Substitutions at the interface of a minibinder for a C-lysozyme inhibitor

The surface covered by the binder combines the exposed edge of a β-strand with the face of a neighbouring helix rich in arginine and small apolar residues. It belongs to a C-lysozyme inhibitor from Salinisphaera orenii, a type of protein that shields bacteria from lysozyme. The binder is a 69-residue minibinder with a short N-terminal strand followed by three helices.

Target sequence: MAAWFARRLVLPQNGARRGLARRDDRADSIPAEEDDAMNRTRLIRAAALLALVSTAAGATAAEGDESLYPSELRQQRPAVAAQYQAMIEPVADEHGWVEDGGTETPISRITLDGSEYVVLSGCKPHDCSAESLVTLLRPGGDAAVGALAVNRGDAGFGPKRSTLTWLGEPDRAERRFIAAYLFR
Starting binder sequence: MPRRITIDLEEGIAAARRILASGADLTPDERARIERALRIHERDPGNERLQRRIRLYLIALYEAFEERQ

Modelled complex:
Amino acid sequence: MAAWFARRLVLPQNGARRGLARRDDRADSIPAEEDDAMNRTRLIRAAALLALVSTAAGATAAEGDESLYPSELRQQRPAVAAQYQAMIEPVADEHGWVEDGGTETPISRITLDGSEYVVLSGCKPHDCSAESLVTLLRPGGDAAVGALAVNRGDAGFGPKRSTLTWLGEPDRAERRFIAAYLFR
Amino acid sequence: MPRRITIDLEEGIAAARRILASGADLTPDERARIERALRIHERDPGNERLQRRIRLYLIALYEAFEERQ
Repeated sequence: MAAWFARRLVLPQNGARRGLARRDDRADSIPAEEDDAMNRTRLIRAAALLALVSTAAGATAAEGDESLYPSELRQQRPAVAAQYQAMIEPVADEHGWVEDGGTETPISRITLDGSEYVVLSGCKPHDCSAESLVTLLRPGGDAAVGALAVNRGDAGFGPKRSTLTWLGEPDRAERRFIAAYLFR
Repeated sequence: MPRRITIDLEEGIAAARRILASGADLTPDERARIERALRIHERDPGNERLQRRIRLYLIALYEAFEERQ
């Protein structure tokens, strides 16, 4: 339950590097040898060359050479774009920056109750402390859920307030993850 | 209509205390985060950036635990 997202999400030192966390866990598990012994000789040759080019930076696959950003994922995956758009629809008029995703961080992956989710994160350009959005893509790309966080820190009259708008009806485990993410 | 919750810091602190006192099924990490949030509230009240994160955390966590009773 909570252990899953507290330990995996913030991924204390490694989870903090979103794409790194994914890459890092996977890269580390590409043992020097694929255990496909039949290709060992050929792969050793290729691996040497690719290692020079595709080392840590390389997570060579397109996702590997650079971190993949939420807007890029949406460009590559029309279904993800549609789910994201459906999720943000209730707030897009008031918070236009969500249409483009704003200032984004690379996507990351987490495990919630045994299932893998993709995390998208963005904030209002030039005003990230005021407005931010966290999105979870459910396994299989079935739906997007998330939360829009708005801080009305105006110096005006009265106590400062924050508003959280839940989008797409995240369930209890998803909401607990998002809570931990907001305080990371 | 999406569910929207607005609170100030004092409301969030009260919610955190209720969660700790209720015996909610908190993991050690969740308990530590709540306790840290309460300590930051007491120790560094002038840090607006931290206070915003604390408010958002406490809103989200309160919603996750209150289950609409």

In the starting model, the binder's strand lay along the target's edge strand, with I5 and I7 pairing through their backbones with the target's L164 and S162. Binder R4 formed a salt bridge with the target's E94. The second and third helices covered the target's helix, where E30 formed a salt bridge with R176 and several side chains gathered around F183. No laboratory measurement was made: the structures were computed, and each effect was called from a structure prediction model's own confidence in the interface.

The first variant carried E30D, in the second helix. Its predicted binding was worse than that of the starting design, which was kept. D30 still formed the salt bridge with the target's R176, but the hydrogen bond from the backbone of D25 to R176 was lost, as were the contacts of R53 with F183 and of F65 with R176. Aspartate is one carbon shorter than glutamate, and this shorter reach may have held R176 less well.

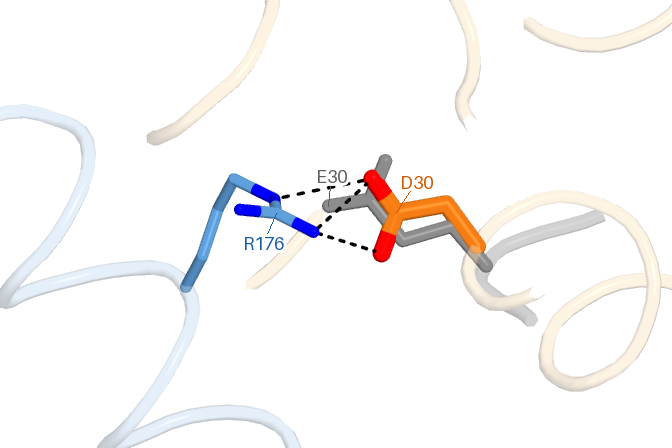
E30D in close-up, with the old side chain in gray, the new one in orange and the target's R176 in blue; the old binder is laid onto the new pose. The close-ups each come from a single predicted structure, whose polar contacts are dashed; the description keeps to bonds found in a majority of the models.

R3N/R4Y altered the start of the binder's strand. The pair was predicted to reduce binding, and the starting design was retained. R4 had bridged to the target's E94, touched T163 and hydrogen-bonded to T165; Y4 kept only a packing contact with T165. N3 preserved the backbone pairing with W166 but no longer lay against its side chain. The loss of a positive charge facing E94 is a plausible cause, though the two substitutions were not separated.

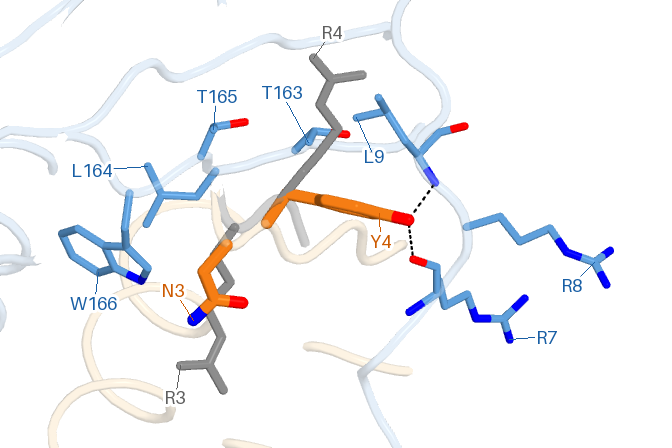
R3N and R4Y in close-up with the target's R7, R8, L9, T163, L164, T165 and W166, the old binder laid onto the new pose.

The next variant, Y57F, changed a third-helix residue that faces the target's A179 and F183. The substitution was predicted to make the binder bind the target far better, and it was carried forward. F57 touched the same two residues as Y57 had. Around it the pose shifted: I59 reached T163, L61 reached A179, and the backbone of E63 hydrogen-bonded to R175, while R33 lost its contact with F183. Phenylalanine lacks tyrosine's polar hydroxyl, which probably suits these apolar neighbours.

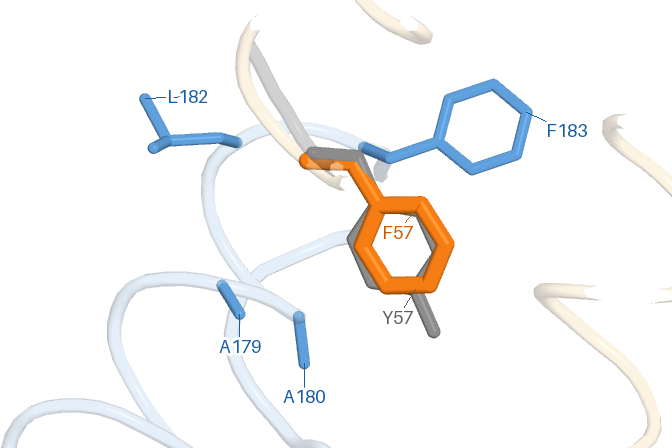
Y57F in close-up with the target's A179, A180, L182 and F183, the old binder laid onto the new pose.

T27S/R33A was then introduced into the working design, giving a predicted affinity that was severely compromised; neither substitution was kept. Residue 27, in the loop before the second helix, lay at the margin of R176 before and after. R33 had rested on A180 and hydrogen-bonded to the backbone of F183, whereas A33 only touched F183. Contacts of binder D8 with P159 and I59 with T163 also disappeared, as did the backbone hydrogen bond of E63 to R175. These changes do not explain so large a drop, nor show which substitution caused it.

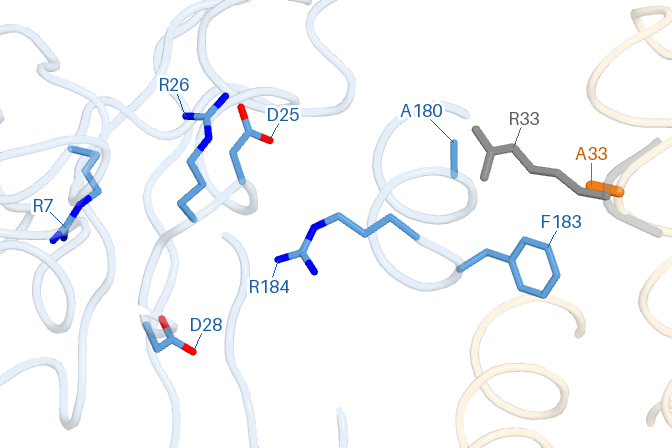
R33A in close-up with the target's R7, D25, R26, D28, A180, F183 and R184.

L9I/R33G returned to position 33 and added a change in the first helix. This variant was scored against the working design and its predicted binding was judged better, so it became the new working design. I9, like L9, only grazed K160. G33 gave up the hydrogen bond to F183 and the contact with A180, keeping a marginal touch on F183. Losing the arginine's contacts was therefore not harmful in every setting, but the contacts do not account for the gain, and the two substitutions cannot be told apart.

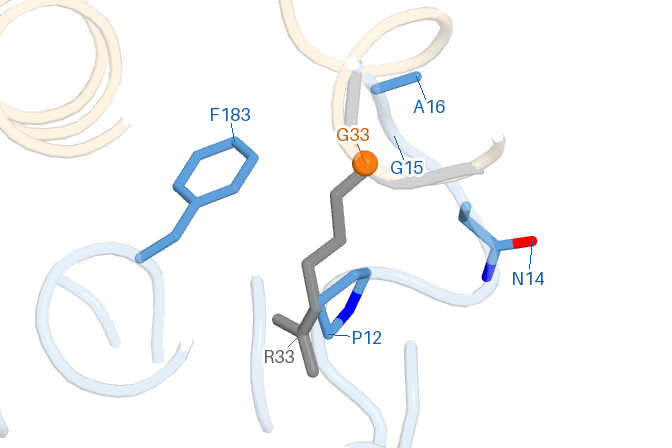
R33G in close-up with the target's P12, N14, G15, A16 and F183, the old binder laid onto the new pose.

E63N lies in the third helix, where E63 both hydrogen-bonded to the target's W166 and packed against it. The variant's computed binding underperformed that of the working design, which stood unchanged. N63 kept both interactions and added a hydrogen bond to R175, while R53 exchanged its packing on F183 for a hydrogen bond to that residue's backbone. More hydrogen bonds did not mean a better prediction; the loss of a negative charge close to the target's arginines may have mattered more.

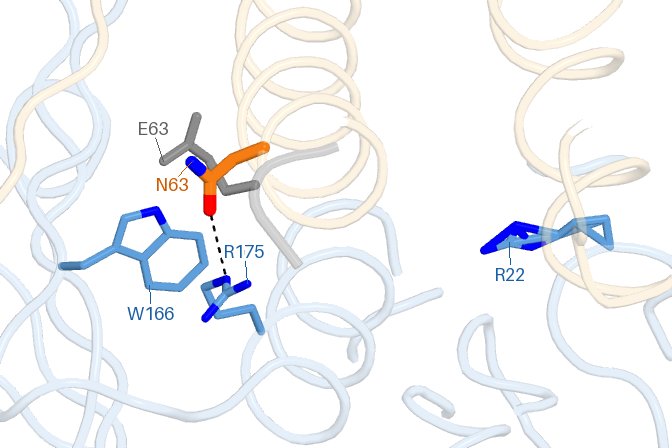
E63N in close-up with the target's R22, W166 and R175.

A14G/E30K/E63F combined changes in all three helices. Binding was predicted to be much worse, and the working design was retained. The binder settled in a different pose. Position 14 had no steady contact in either model, K30 lost the salt bridge with R176, and F63 spread over W166, R175, R176 and A179. Lysine repels arginine, which offers a likely contribution to the loss, but the three effects remain entangled.

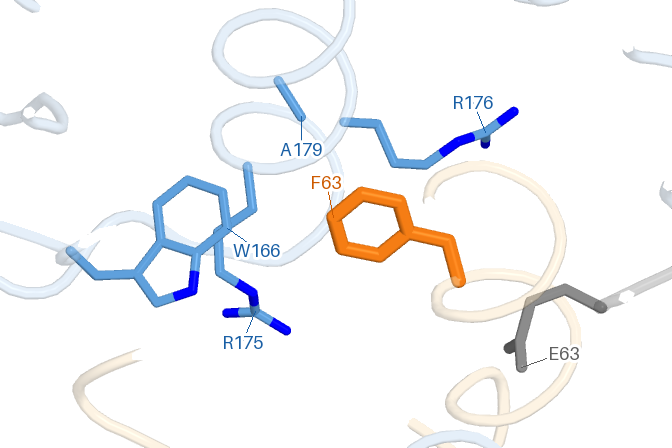
E63F in close-up with the target's W166, R175, R176 and A179, the old binder laid onto the new pose.

With A37W/A60H/E63D, the binder was predicted to bind the target far worse, and none of the three was adopted. The pose again changed altogether. A37 had touched F183, but W37 lay against the target's A48, A51 and L52. A60 had sat between W166 and A179, but H60 met A47, L50 and R176. D63 formed a salt bridge with R175 in place of the contacts with W166. The added bulk at positions 37 and 60 may have been hard to fit, although the combination isolates neither.

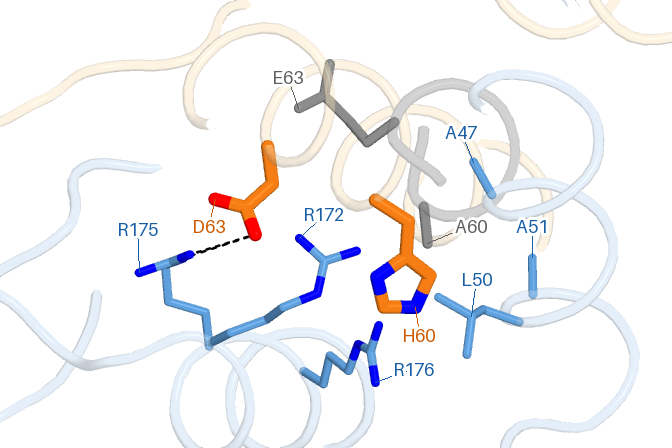
A60H and E63D in close-up with the target's A47, L50, A51, R172, R175 and R176, the old binder laid onto the new pose.

I59Q was a single change in the third helix. Introduced into the working design, it gave a predicted affinity that was heavily compromised, and isoleucine was kept. I59 had packed against the target's S162, T163 and L164. The model of the glutamine variant was too uncertain for its contacts to be read. A polar amide is probably a poor replacement for an apolar side chain resting partly on leucine.

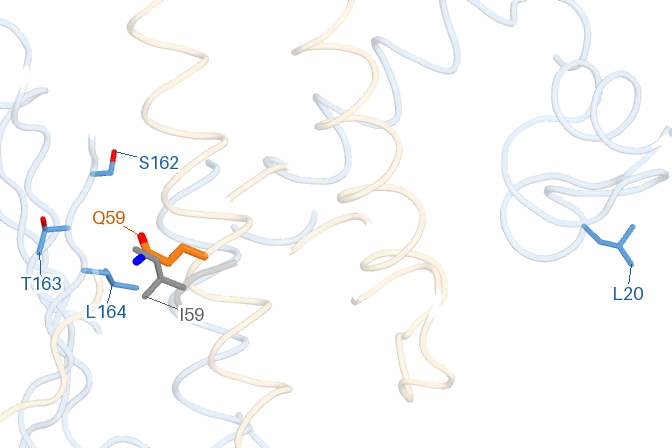
I59Q in close-up with the target's L20, S162, T163 and L164.

G33L/I34V/F65L was examined next. Binding was predicted to improve, and all three substitutions entered the working design. L33 packed on A180 and F183, where G33 had offered almost nothing. V34, like I34, made no steady contact. L65 exchanged the packing of F65 on R176 for a backbone pairing with V10. I40 also gained F183 and R53 gained R184, while L61 lost A179. An apolar side chain at position 33 suits the surface formed by A180 and F183, but its share of the gain was not isolated.

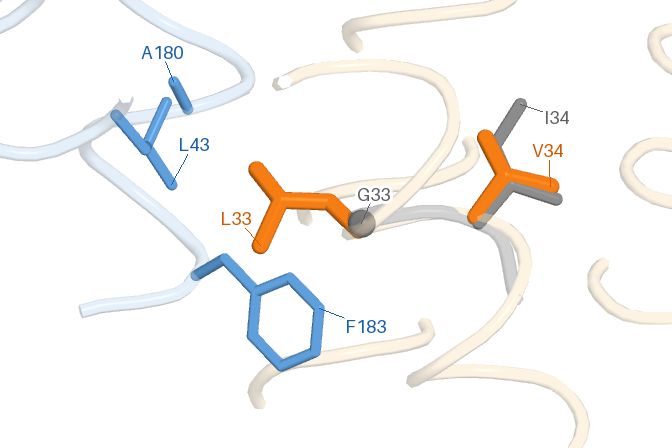
G33L and I34V in close-up with the target's L43, A180 and F183, the old binder laid onto the new pose.

A37L/A60S/E67K was predicted to bind the target far worse than the working design, which remained in place. The pose was a different one. L37 lost contact with F183, and S60 left W166 and A179 for the fringe of A46, A47 and L50. E67 had packed on V10, whereas K67 lay against R172, a residue of like charge. That repulsion may have contributed, but no single substitution can be blamed.

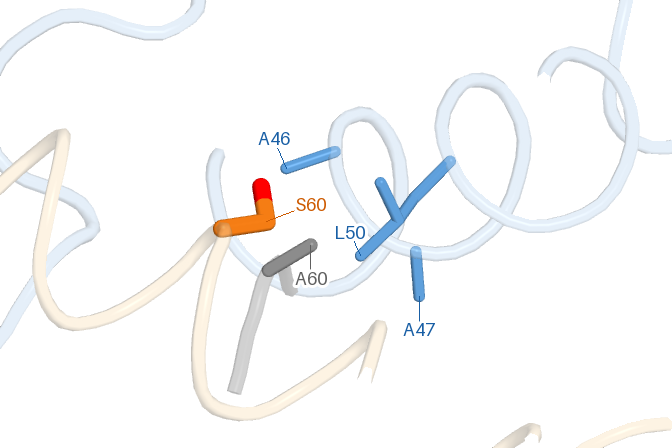
A60S in close-up with the target's A46, A47 and L50, the old binder laid onto the new pose.

E30S/E66W removed two acidic side chains. The variant was scored against the working design and its predicted binding was judged far worse, so both glutamates stayed. E30 had bridged to R176 and E66 to R7; S30 made only a glancing contact with A47, W66 made no steady contact, and the binder adopted another pose. Losing two negative charges that faced arginines is a reasonable explanation, though the share of each is unknown.

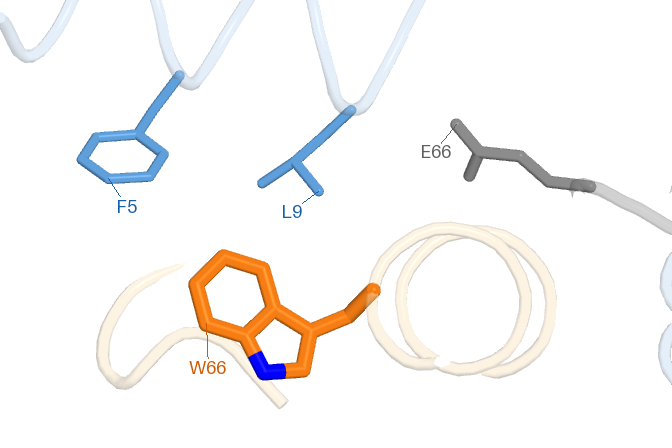
E66W in close-up with the target's F5 and L9, the old binder laid onto the new pose.

L58V trimmed a third-helix residue at the edge of the target's W4. Its predicted binding paralleled that of the working design, and the substitution was not carried forward. V58 touched W4 as lightly as L58 had. R55 gained R161 and L56 gained L164, while R53 lost R184. One apolar side chain had replaced another at a marginal contact, which is consistent with the small effect.

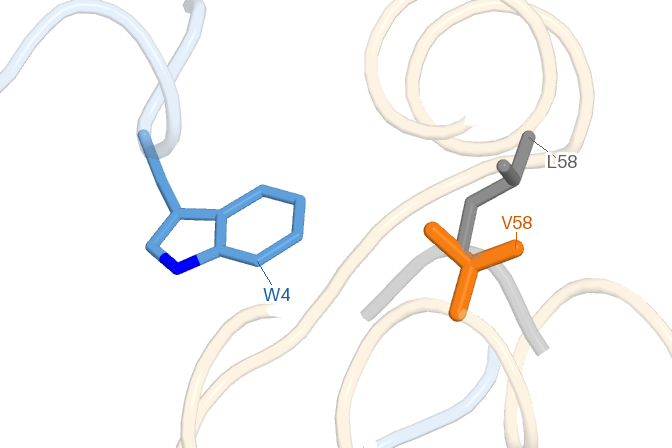
L58V in close-up with the target's W4.

E63M was a further single change at position 63, where E63 now hydrogen-bonded to both W4 and W166. Introduced into the binder, it gave a predicted affinity that was compromised, and glutamate was retained. M63 still packed on W166 but formed neither hydrogen bond. F57 gained A180, while R3 lost its packing on W166 and R4 its hydrogen bond to T165. Methionine is uncharged and cannot replace the polar interactions of glutamate, which probably explains part of the loss.

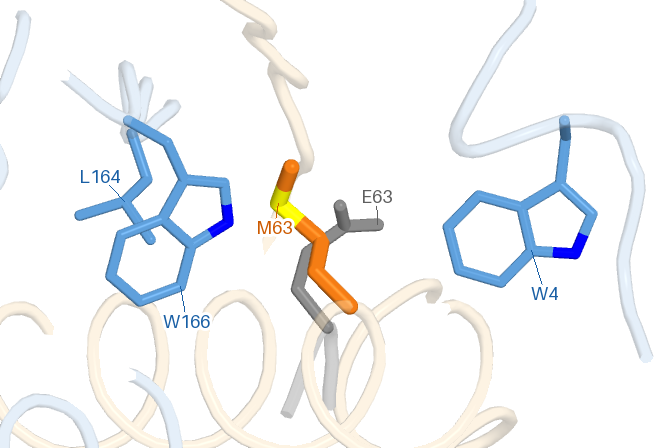
E63M in close-up with the target's W4, L164 and W166.

L58D placed an acid at the position beside W4. It was predicted to reduce binding drastically, and the working design kept its leucine. The model gave no placement certain enough for D58's contacts to be described. A charged side chain is probably costly where an apolar one had been accommodated, even though L58 itself touched the target only lightly.

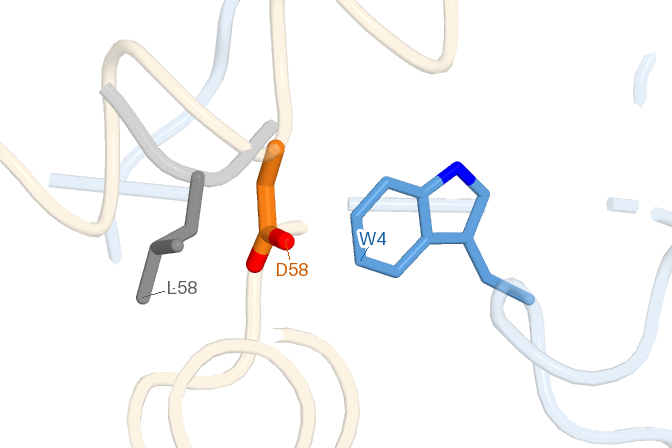
L58D in close-up with the target's W4, the variant laid onto the earlier design's pose.

A60V enlarged the small residue between W166 and A179. The substitution was predicted to make the binder bind far worse, and alanine was kept. V60 lost both neighbours and packed on R176 instead. I9 gained a backbone pairing and packing with K160, but R3 came close to the like-charged R175, D25 lost its backbone hydrogen bond to R176, L33 lost A180 and R36 lost F183. Valine is only modestly larger than alanine, so the space here appears to be tight.

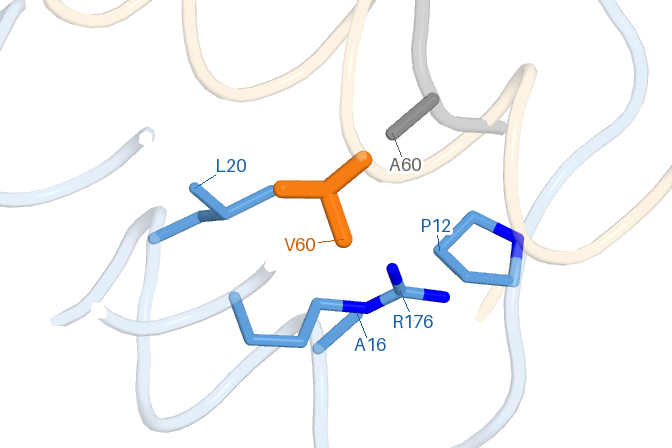
A60V in close-up with the target's P12, A16, L20 and R176, the old binder laid onto the new pose.

E11S/A24K/L50E was spread over two helices and a loop. Its predicted binding fell below that of the working design, which was left unaltered. E11 had packed on the target's F5, and S11 had no steady contact. K24 lost a faint touch on L9 and V10, and residue 50 was clear of the target in both models. R55 gained R161, while I40 lost F183 and R53 lost R184. The smaller serine may have reached F5 less well, but the three substitutions were not separated.

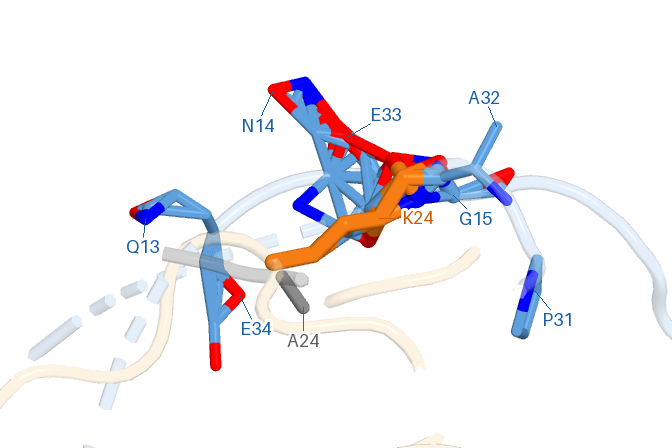
A24K in close-up with the target's Q13, N14, G15, P31, A32, E33 and E34, the old binder laid onto the new pose.

The best design overall was thus the one carrying L9I, R33L, I34V, Y57F and F65L relative to the start, and its predicted binding was far better than that of the starting design.

Final binder sequence: MPRRITIDIEEGIAAARRILASGADLTPDERALVERALRIHERDPGNERLQRRIRLFLIALYEALEERQ

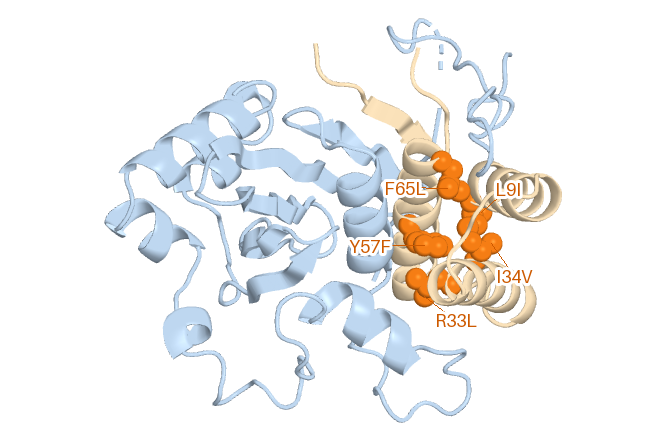
The whole final complex, with the target in pale blue, the binder in pale orange and the side chains that differ from the start shown as orange spheres.

Taken together, the predictions favor a binder that meets this target with apolar side chains over its helix and acids beside its arginines. Position 57 favors phenylalanine over tyrosine against A179 and F183, and position 59 needs an apolar residue near L164. Position 60 should stay alanine, since even valine was predicted to be costly. Position 58 tolerates leucine or valine but not aspartate. Glutamate is favored at position 63 over asparagine or methionine, and at position 30 over the shorter aspartate. Other lessons are less certain because substitutions came together: leucine at position 33, alanine at 37, glutamate at 66 facing R7, and arginine at 4 facing E94 all appear favorable, but none was isolated. What the predictions advise against is added bulk at position 60, polar or charged groups at positions 58 and 59, and the loss of acids that face the target's arginines.